# Designing a nanobody against a KilAC domain protein

The target is a phage antirepressor KilAC domain-containing protein from Paenibacillus.

Target sequence: MSQPQKYLSTSALAKELKLQAKDLFGTLQEKGFIDRDNDNWVLTDKGKEIGGILKTHPQHGTYIAWEENIKNELTATLEENKLINATALSQHF

Starting nanobody, numbered sequentially along the chain: QVKLEESGGGSVQTGGSLRLTCAASGRLSSDAAIGWFRQAPGKEREFVSGIKWSSGSTGYADSVKGRFTISRDNAKNTVDLQMNSLKPEDTAIYYCAAMLYYDGLGLPENYDYWGQGTQVTVSS

Predicted starting complex, target first:
Amino acid sequence: MSQPQKYLSTSALAKELKLQAKDLFGTLQEKGFIDRDNDNWVLTDKGKEIGGILKTHPQHGTYIAWEENIKNELTATLEENKLINATALSQHF
Amino acid sequence: QVKLEESGGGSVQTGGSLRLTCAASGRLSSDAAIGWFRQAPGKEREFVSGIKWSSGSTGYADSVKGRFTISRDNAKNTVDLQMNSLKPEDTAIYYCAAMLYYDGLGLPENYDYWGQGTQVTVSS
Repeated sequence: MSQPQKYLSTSALAKELKLQAKDLFGTLQEKGFIDRDNDNWVLTDKGKEIGGILKTHPQHGTYIAWEENIKNELTATLEENKLINATALSQHF
Repeated sequence: QVKLEESGGGSVQTGGSLRLTCAASGRLSSDAAIGWFRQAPGKEREFVSGIKWSSGSTGYADSVKGRFTISRDNAKNTVDLQMNSLKPEDTAIYYCAAMLYYDGLGLPENYDYWGQGTQVTVSS
């Protein structure tokens, strides 16, 4: 068994950050980590560099998943945009 | 701001058919998707089928592929699940759910709004 890295869908990541998914997609797009191509989200080279991967499931569609530690990369941006409070993150909930 | 209401549930014999309808009140954007999930007693909620609102692209769980068909009607703001060749193992509460920003159809944590559920019972 290869060494798994823990990955979160964008929506699962939003839950950990106490955000609605819409706001997290917006932030990731603002930072240039994802982009819009018609009705699909696409992962950019910048997004790959910070731990994004594209997962494709023939039955469930394509989605972007992120290394769990990306929340550390996003905290300052999210606080600056007033979407989160640093205290809320430290409570793990 | 989206409310979902399921209808069409009920009892049917093995081999029968039912058609579930999910009516959404509120605006669904081009980025949205609608999914059906089900939960049998003592089991975890599982994905059944989903559809992207704008493109109409669909997904199905392996257990229902070929028997169930999902469709949407943008003018009526509804999504239907046609369930054919029903089996006792299809017995469950069926939930309609909506995600405002598409992020894969089969992950329940991606869905922002949920209906109250409708019971489907398949007897032998």

Every structure and binding outcome here is predicted by computation, and none has been measured in a laboratory.

1. What is the expected binding outcome of p.Tyr101Leu/p.Leu105Ser? Both swaps lie in the binder's CDR3, and the starting design has no reliable placement on the target from which to read their old contacts. Diminished binding is predicted. This candidate also lacks a reliable placement, so contacts cannot explain the decline, and the starting sequence remains the working design.

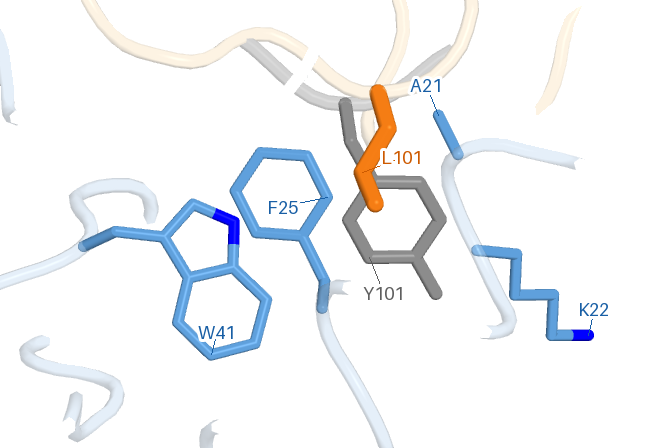
The binder's p.Tyr101Leu swap, old side chain in gray and new in orange, with target Ala21, Lys22, Phe25 and Trp41 in blue. Each close-up shows one of several predicted models, with close polar atoms joined by dashes; the description keeps to bonds found in a majority of the models.

2. Is p.Gly59Thr/p.Gly106His predicted to be a poorer binder than the working design? These swaps add side chains in CDR2 and CDR3 respectively, where neither glycine has known contacts. No, it is predicted to be a far better one, and it becomes the working design. A credible complex appears, with binder His106 resting against target His60 and Tyr63, and binder Thr59 grazing target Gln59 and His60. The new ring may give CDR3 a foothold on that aromatic patch, though we cannot divide the credit between the swaps.

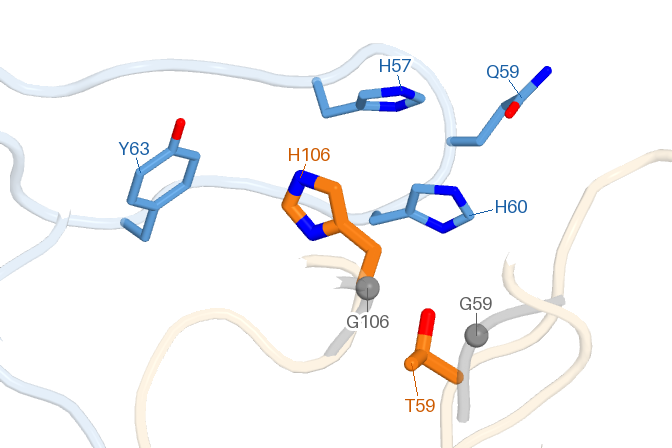
The p.Gly106His/p.Gly59Thr swaps with target His57, Gln59, His60 and Tyr63.

3. Would you expect p.Lys52Leu/p.Gly104Ile/p.Leu107Ile to improve on the working design? In CDR2, Lys52 forms a salt bridge with target Asp39 and hydrogen bonds to its backbone and to target Asn40. In CDR3, Gly104 brushes target Tyr63 and Leu107 leans on it. No, the prediction is a large step backward, and the swaps are dropped. The binder no longer settles convincingly on the target. Leucine can supply neither lysine's charge nor its side-chain hydrogen bonds, a plausible cause, although the isoleucines may contribute.

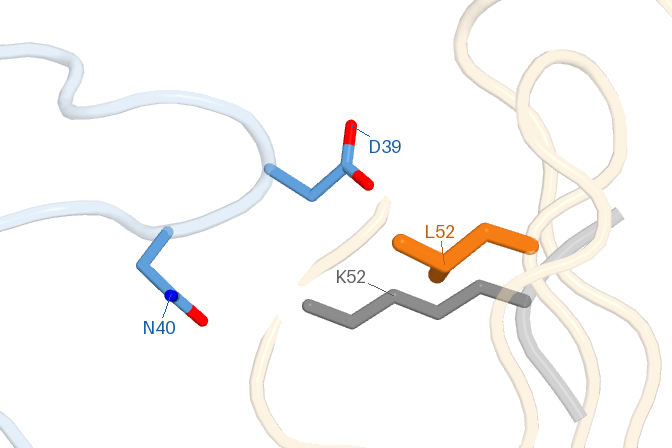
The p.Lys52Leu swap with target Asp39 and Asn40.

4. How would you sum up the effect of p.Glu109Arg, a charge reversal in CDR3? The glutamate hydrogen bonds to target Lys15 through its backbone. Predicted binding is essentially unaltered, so the working design stands. Arginine keeps that bond, lies against target Ala12 and forms a salt bridge with target Glu16, while binder Tyr102 loses its packing on target Asp39. Gain and loss may cancel: an extra salt bridge need not make a better design.

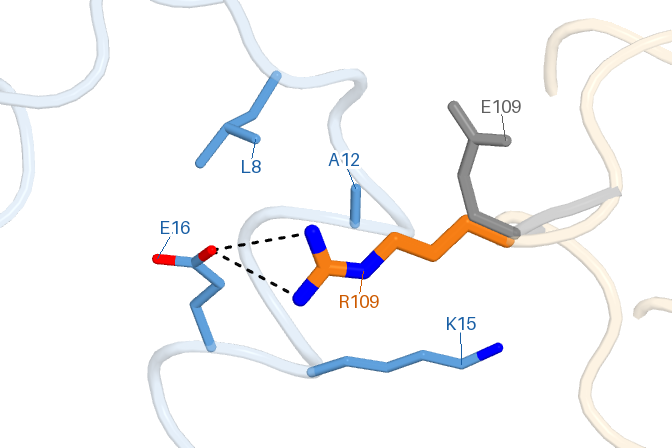
The p.Glu109Arg swap with target Leu8, Ala12, Lys15 and Glu16.

5. Can you tell whether p.Gly104Val improves or worsens predicted binding? This CDR3 glycine makes only glancing contact with target Tyr63. It improves predicted binding, and Val104 joins the working design. Valine now packs against the tyrosine, probably covering nonpolar surface that glycine left open. The gain comes even though binder Asp31 loses a salt bridge to target Arg36 and binder Asp103 loses a hydrogen bond to the backbone of target Thr10.

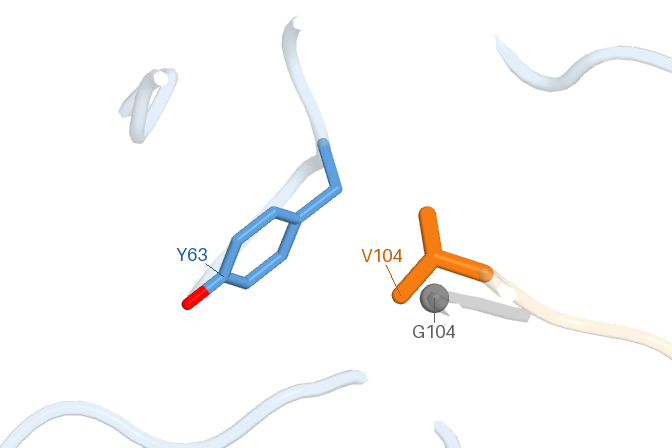
The p.Gly104Val swap with target Tyr63.

6. What should we expect from p.Ser57Pro/p.Tyr111Arg? Ser57 in CDR2 hydrogen bonds to target Asp39, and the backbone of Tyr111 in CDR3 bonds to target Lys15. Much diminished binding is predicted, so neither swap is kept. No dependable complex emerges. Proline removes a hydroxyl and restricts the backbone, while arginine brings positive charge toward the target's lysine; either could be responsible.

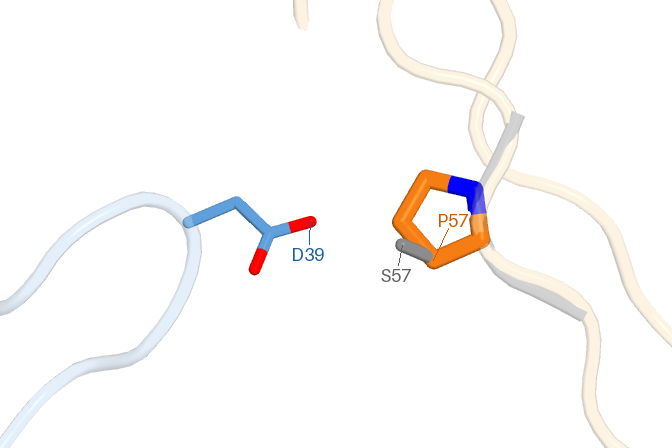
The p.Ser57Pro swap, overlaid on the working design's pose, with target Asp39.

7. Is p.Tyr101Trp/p.Asp103Glu/p.Tyr111Glu, all in CDR3, a poorer binder in the model? Tyr101 nestles among target Ala21, Lys22, Phe25 and Trp41 and hydrogen bonds to target Arg36. Asp103 bonds to the side chain and backbone of target Ser11 and packs against Ser11 and Phe25. Tyr111 has its backbone bond to target Lys15. Yes, it is predicted to be far poorer, and we discard it. Its placement becomes uncertain. Tryptophan and Glu103 both enlarge closely fitted residues, so crowding is possible, but no swap is tested alone here.

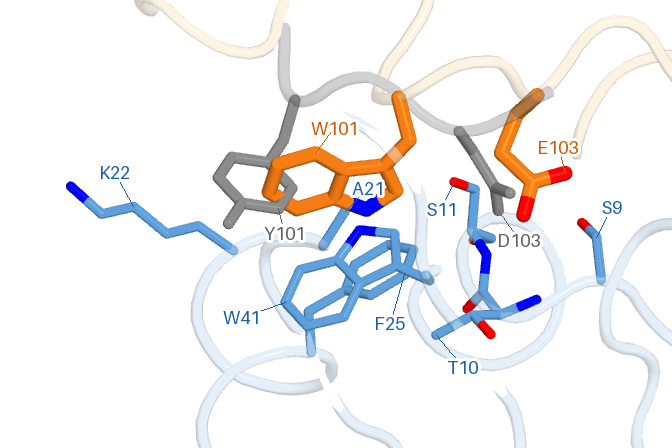
The p.Tyr101Trp/p.Asp103Glu swaps, overlaid on the working design's pose, with target Ser9, Thr10, Ser11, Ala21, Lys22, Phe25 and Trp41.

8. Is p.Asp103Tyr predicted to be an improvement on the working design? It replaces the CDR3 aspartate that hydrogen bonds to target Ser11 and sits against target Phe25. No, it is a large step backward in the prediction, and Asp103 stays. This single swap is enough to leave the complex without a trustworthy arrangement. A short carboxylate suits the hydroxyl and backbone amide of a serine, and a bulky ring probably can neither copy those bonds nor fit the space.

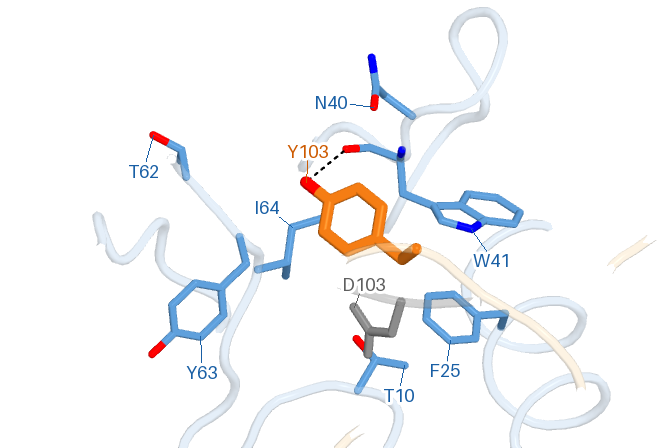
The p.Asp103Tyr swap with target Thr10, Phe25, Asn40, Trp41, Thr62, Tyr63 and Ile64.

9. What, in brief, does p.Asp31Tyr/p.Tyr101Phe/p.Tyr111Asn do to binding? Asp31 in CDR1 just reaches target Lys22, Tyr101 occupies the target's Phe25 and Trp41 patch while bonding to Arg36, and Tyr111 bonds through its backbone to target Lys15. Predicted binding is greatly reduced, and the working design is unchanged. The model cannot place this candidate with confidence. Phenylalanine keeps the ring but lacks tyrosine's hydrogen-bonding hydroxyl; losing the charge at 31 or the ring at 111 could matter just as much.

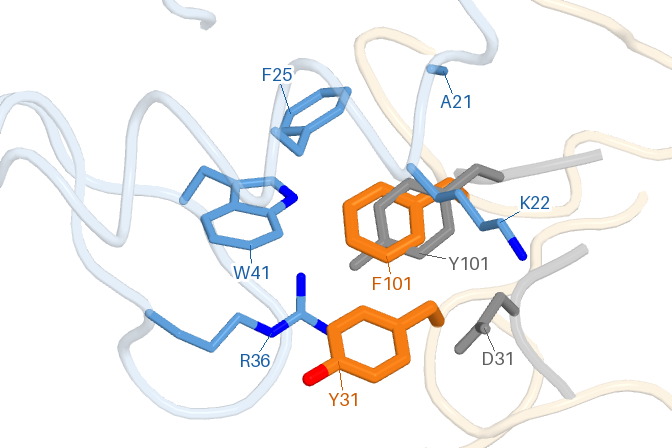
The p.Tyr101Phe/p.Asp31Tyr swaps with target Ala21, Lys22, Phe25, Arg36 and Trp41.

10. Does p.Lys52Arg/p.Asp103Tyr improve or worsen predicted binding? Lys52 engages target Asp39 and Asn40, and Asp103 engages target Ser11 and Phe25. It worsens predicted binding greatly and is set aside. Again there is no convincing complex. Since Tyr103 did this by itself, we learn little about Arg52, except that it brings no rescue.

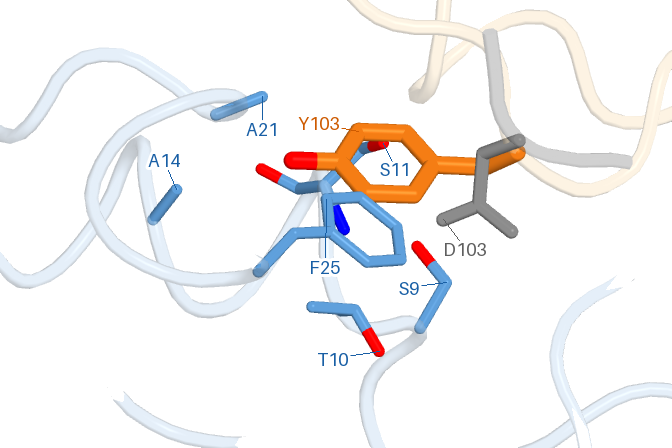
The p.Asp103Tyr swap, overlaid on the working design's pose, with target Ser9, Thr10, Ser11, Ala14, Ala21 and Phe25.

11. What is the expected outcome of p.Lys52Arg/p.Tyr101His/p.Leu107Ile? The old residues provide, respectively, the salt bridge to target Asp39, the broad contact around target Phe25 and Trp41, and packing on target Tyr63. Diminished binding is predicted, so we keep the working design. Arg52 still bonds to target Asn40 and the Asp39 backbone, but loses the salt bridge and approaches the like-charged target Arg36. His101 packs only on target Lys22, while Ile107 retains Tyr63. Binder Ser55, Ser57 and Tyr102 also lose hydrogen bonds, and gains at binder Asp31, Asp103 and Val104 apparently fail to compensate. Positions 52 and 101 are the likelier culprits.

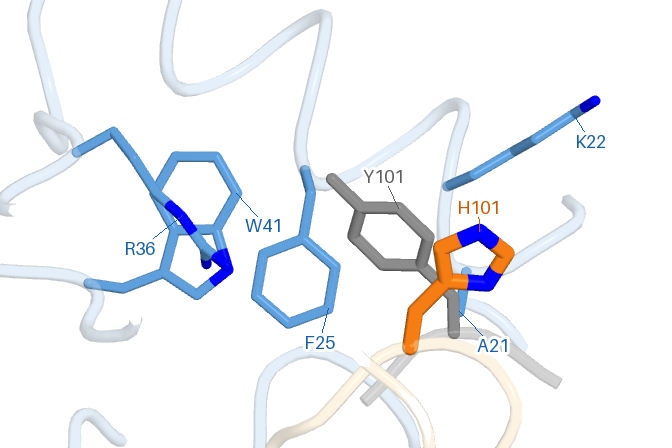
The p.Tyr101His swap with target Ala21, Lys22, Phe25, Arg36 and Trp41.

12. Is p.Asp112Lys predicted to bind more poorly than the working design? This CDR3 aspartate forms a salt bridge with target Lys15. Yes, it is a poorer binder in the prediction, and Asp112 stays. The new lysine finds no lasting contact with the target. The likely reason is that an attractive charge pair has become a pair of like charges.

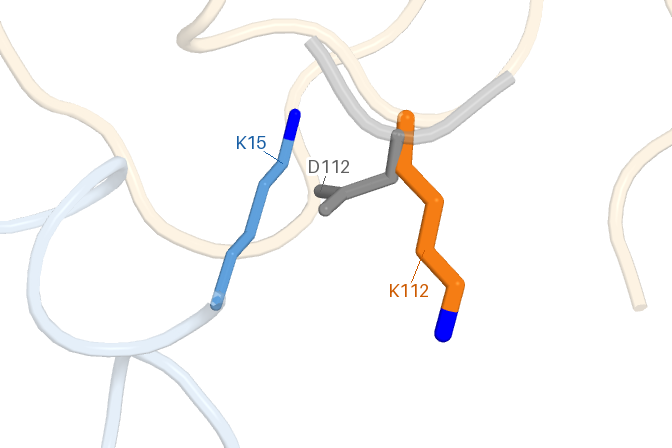
The p.Asp112Lys swap with target Lys15.

13. Would you expect p.Tyr102Trp to be an improvement? Tyr102 in CDR3 hydrogen bonds to target Arg36 and lies against Arg36 and Asp39. No, the two are predicted to be roughly equal, and the working design stands. Tryptophan spreads across target Arg36, Asp39, Asn40 and Trp41 but gives up the hydrogen bond. Broader packing may simply offset the lost polar contact.

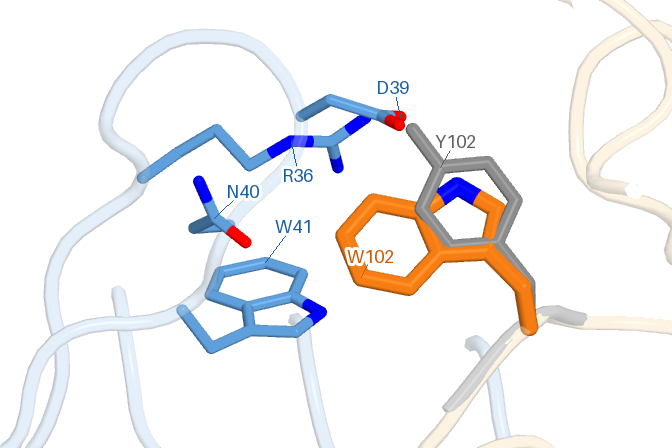
The p.Tyr102Trp swap with target Arg36, Asp39, Asn40 and Trp41.

14. How would you summarise the consequence of p.His106Ser/p.Asn110Tyr/p.Tyr111Gln in CDR3? His106 now rests against target His57, His60 and Tyr63. Asn110 hydrogen bonds to target Ser9 and packs on Ser11, and Tyr111 makes its backbone bond to target Lys15. Predicted binding is sharply reduced, and none of the swaps is carried forward. The binder's position becomes unreliable. Serine is probably too small to replace the histidine ring, and tyrosine may crowd the Ser9 site. Every candidate replacing Tyr111 has fared badly, but always alongside other swaps, so its role remains unresolved.

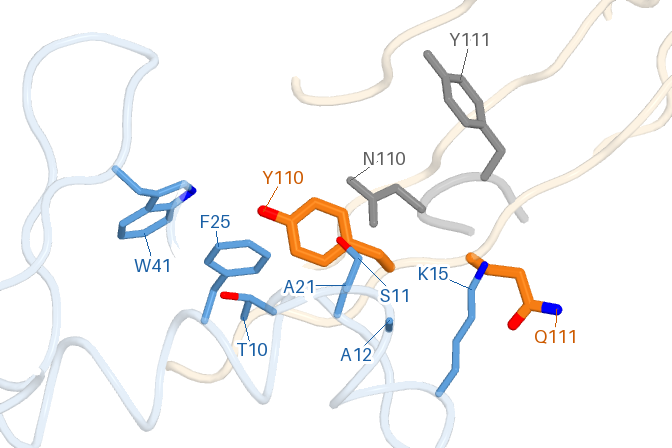
The p.Asn110Tyr/p.Tyr111Gln swaps, overlaid on the working design's pose, with target Thr10, Ser11, Ala12, Lys15, Ala21, Phe25 and Trp41.

15. Can you tell whether p.His106Leu helps or harms predicted binding? It exchanges the CDR3 ring lying against target His57, His60 and Tyr63 for an aliphatic side chain. It harms predicted binding greatly, so His106 stays. Leucine keeps only the contact with target His60, and binder Ser57 loses its bond to target Asp39. This patch seems to call for histidine's flat, polar ring, which nonpolar bulk does not replace.

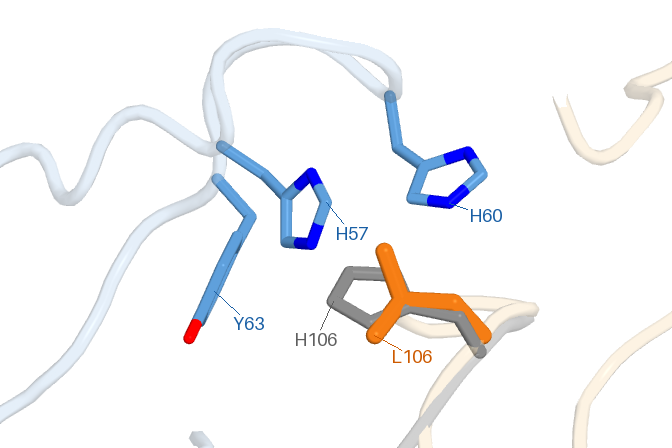
The p.His106Leu swap with target His57, His60 and Tyr63.

16. What binding outcome do you expect from p.Ser57Tyr/p.Tyr102Met/p.Glu109Arg? Ser57 hydrogen bonds to target Asp39, Tyr102 bonds to target Arg36 and packs on it and Asp39, and Glu109 bonds through its backbone to target Lys15. Binding is predicted to improve, and all these swaps enter the working design. Met102 lies along target Arg36, Asp39 and Asn40, with a backbone hydrogen bond to Trp41. Arg109 keeps the Lys15 bond and adds target Ala12 and Glu16, while Tyr57 only skims target Asp39, Gln59 and His60. Binder Asp31 regains its salt bridge to target Arg36, and binder Thr59 now bonds to target His60 and the Gln59 backbone. Flexible methionine may let the loops seat more closely, but Arg109 was neutral alone in an earlier design and the other swaps are untested singly, so the credit belongs to the combination.

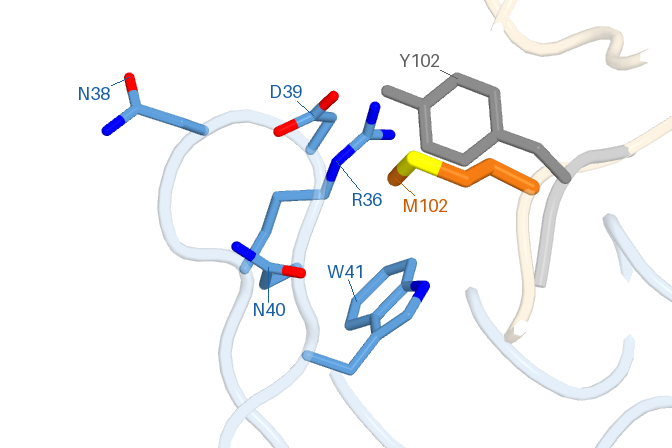
The p.Tyr102Met swap with target Arg36, Asn38, Asp39, Asn40 and Trp41.

The best design overall carries p.Ser57Tyr/p.Gly59Thr/p.Tyr102Met/p.Gly104Val/p.Gly106His/p.Glu109Arg. It is predicted to bind far better than the start, although its modelled interface is only moderately certain.

Final sequence: QVKLEESGGGSVQTGGSLRLTCAASGRLSSDAAIGWFRQAPGKEREFVSGIKWSSGYTTYADSVKGRFTISRDNAKNTVDLQMNSLKPEDTAIYYCAAMLYMDVLHLPRNYDYWGQGTQVTVSS

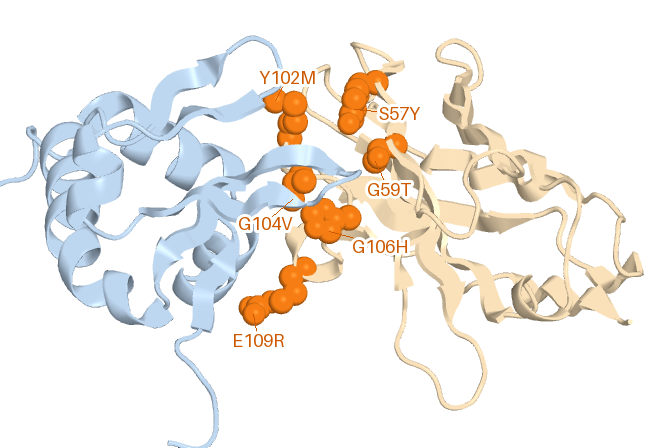
The whole final complex, with the target in pale blue, the binder in pale orange and side chains that differ from the start as orange spheres.

What, then, does this target want? The predictions favor a CDR3 that covers its aromatic patches. Binder His106, Val104 and Leu107 gather around target Tyr63, with the histidine also reaching His57 and His60, while binder Tyr101 lies against target Phe25 and Trp41. Binder Thr59 and the framework residues Phe47 and Asp62 extend the contact around target Gln59 and His60.

They also favor well-matched polar partners: a short acid at binder 103 for target Ser11, an acid at 112 for target Lys15, and, less directly tested, lysine at 52 for target Asp39, aspartate at 31 for target Arg36 and asparagine at 110 for target Ser9. Binder positions 102 and 109 tolerate more variety, with methionine and arginine in the best combination. The clearest things to avoid, on these predictions, are a bulky ring at 103, leucine at 106 and a positive charge at 112. Replacing binder Lys52, Tyr101 or Tyr111 also looks risky, though that evidence comes only from combined swaps.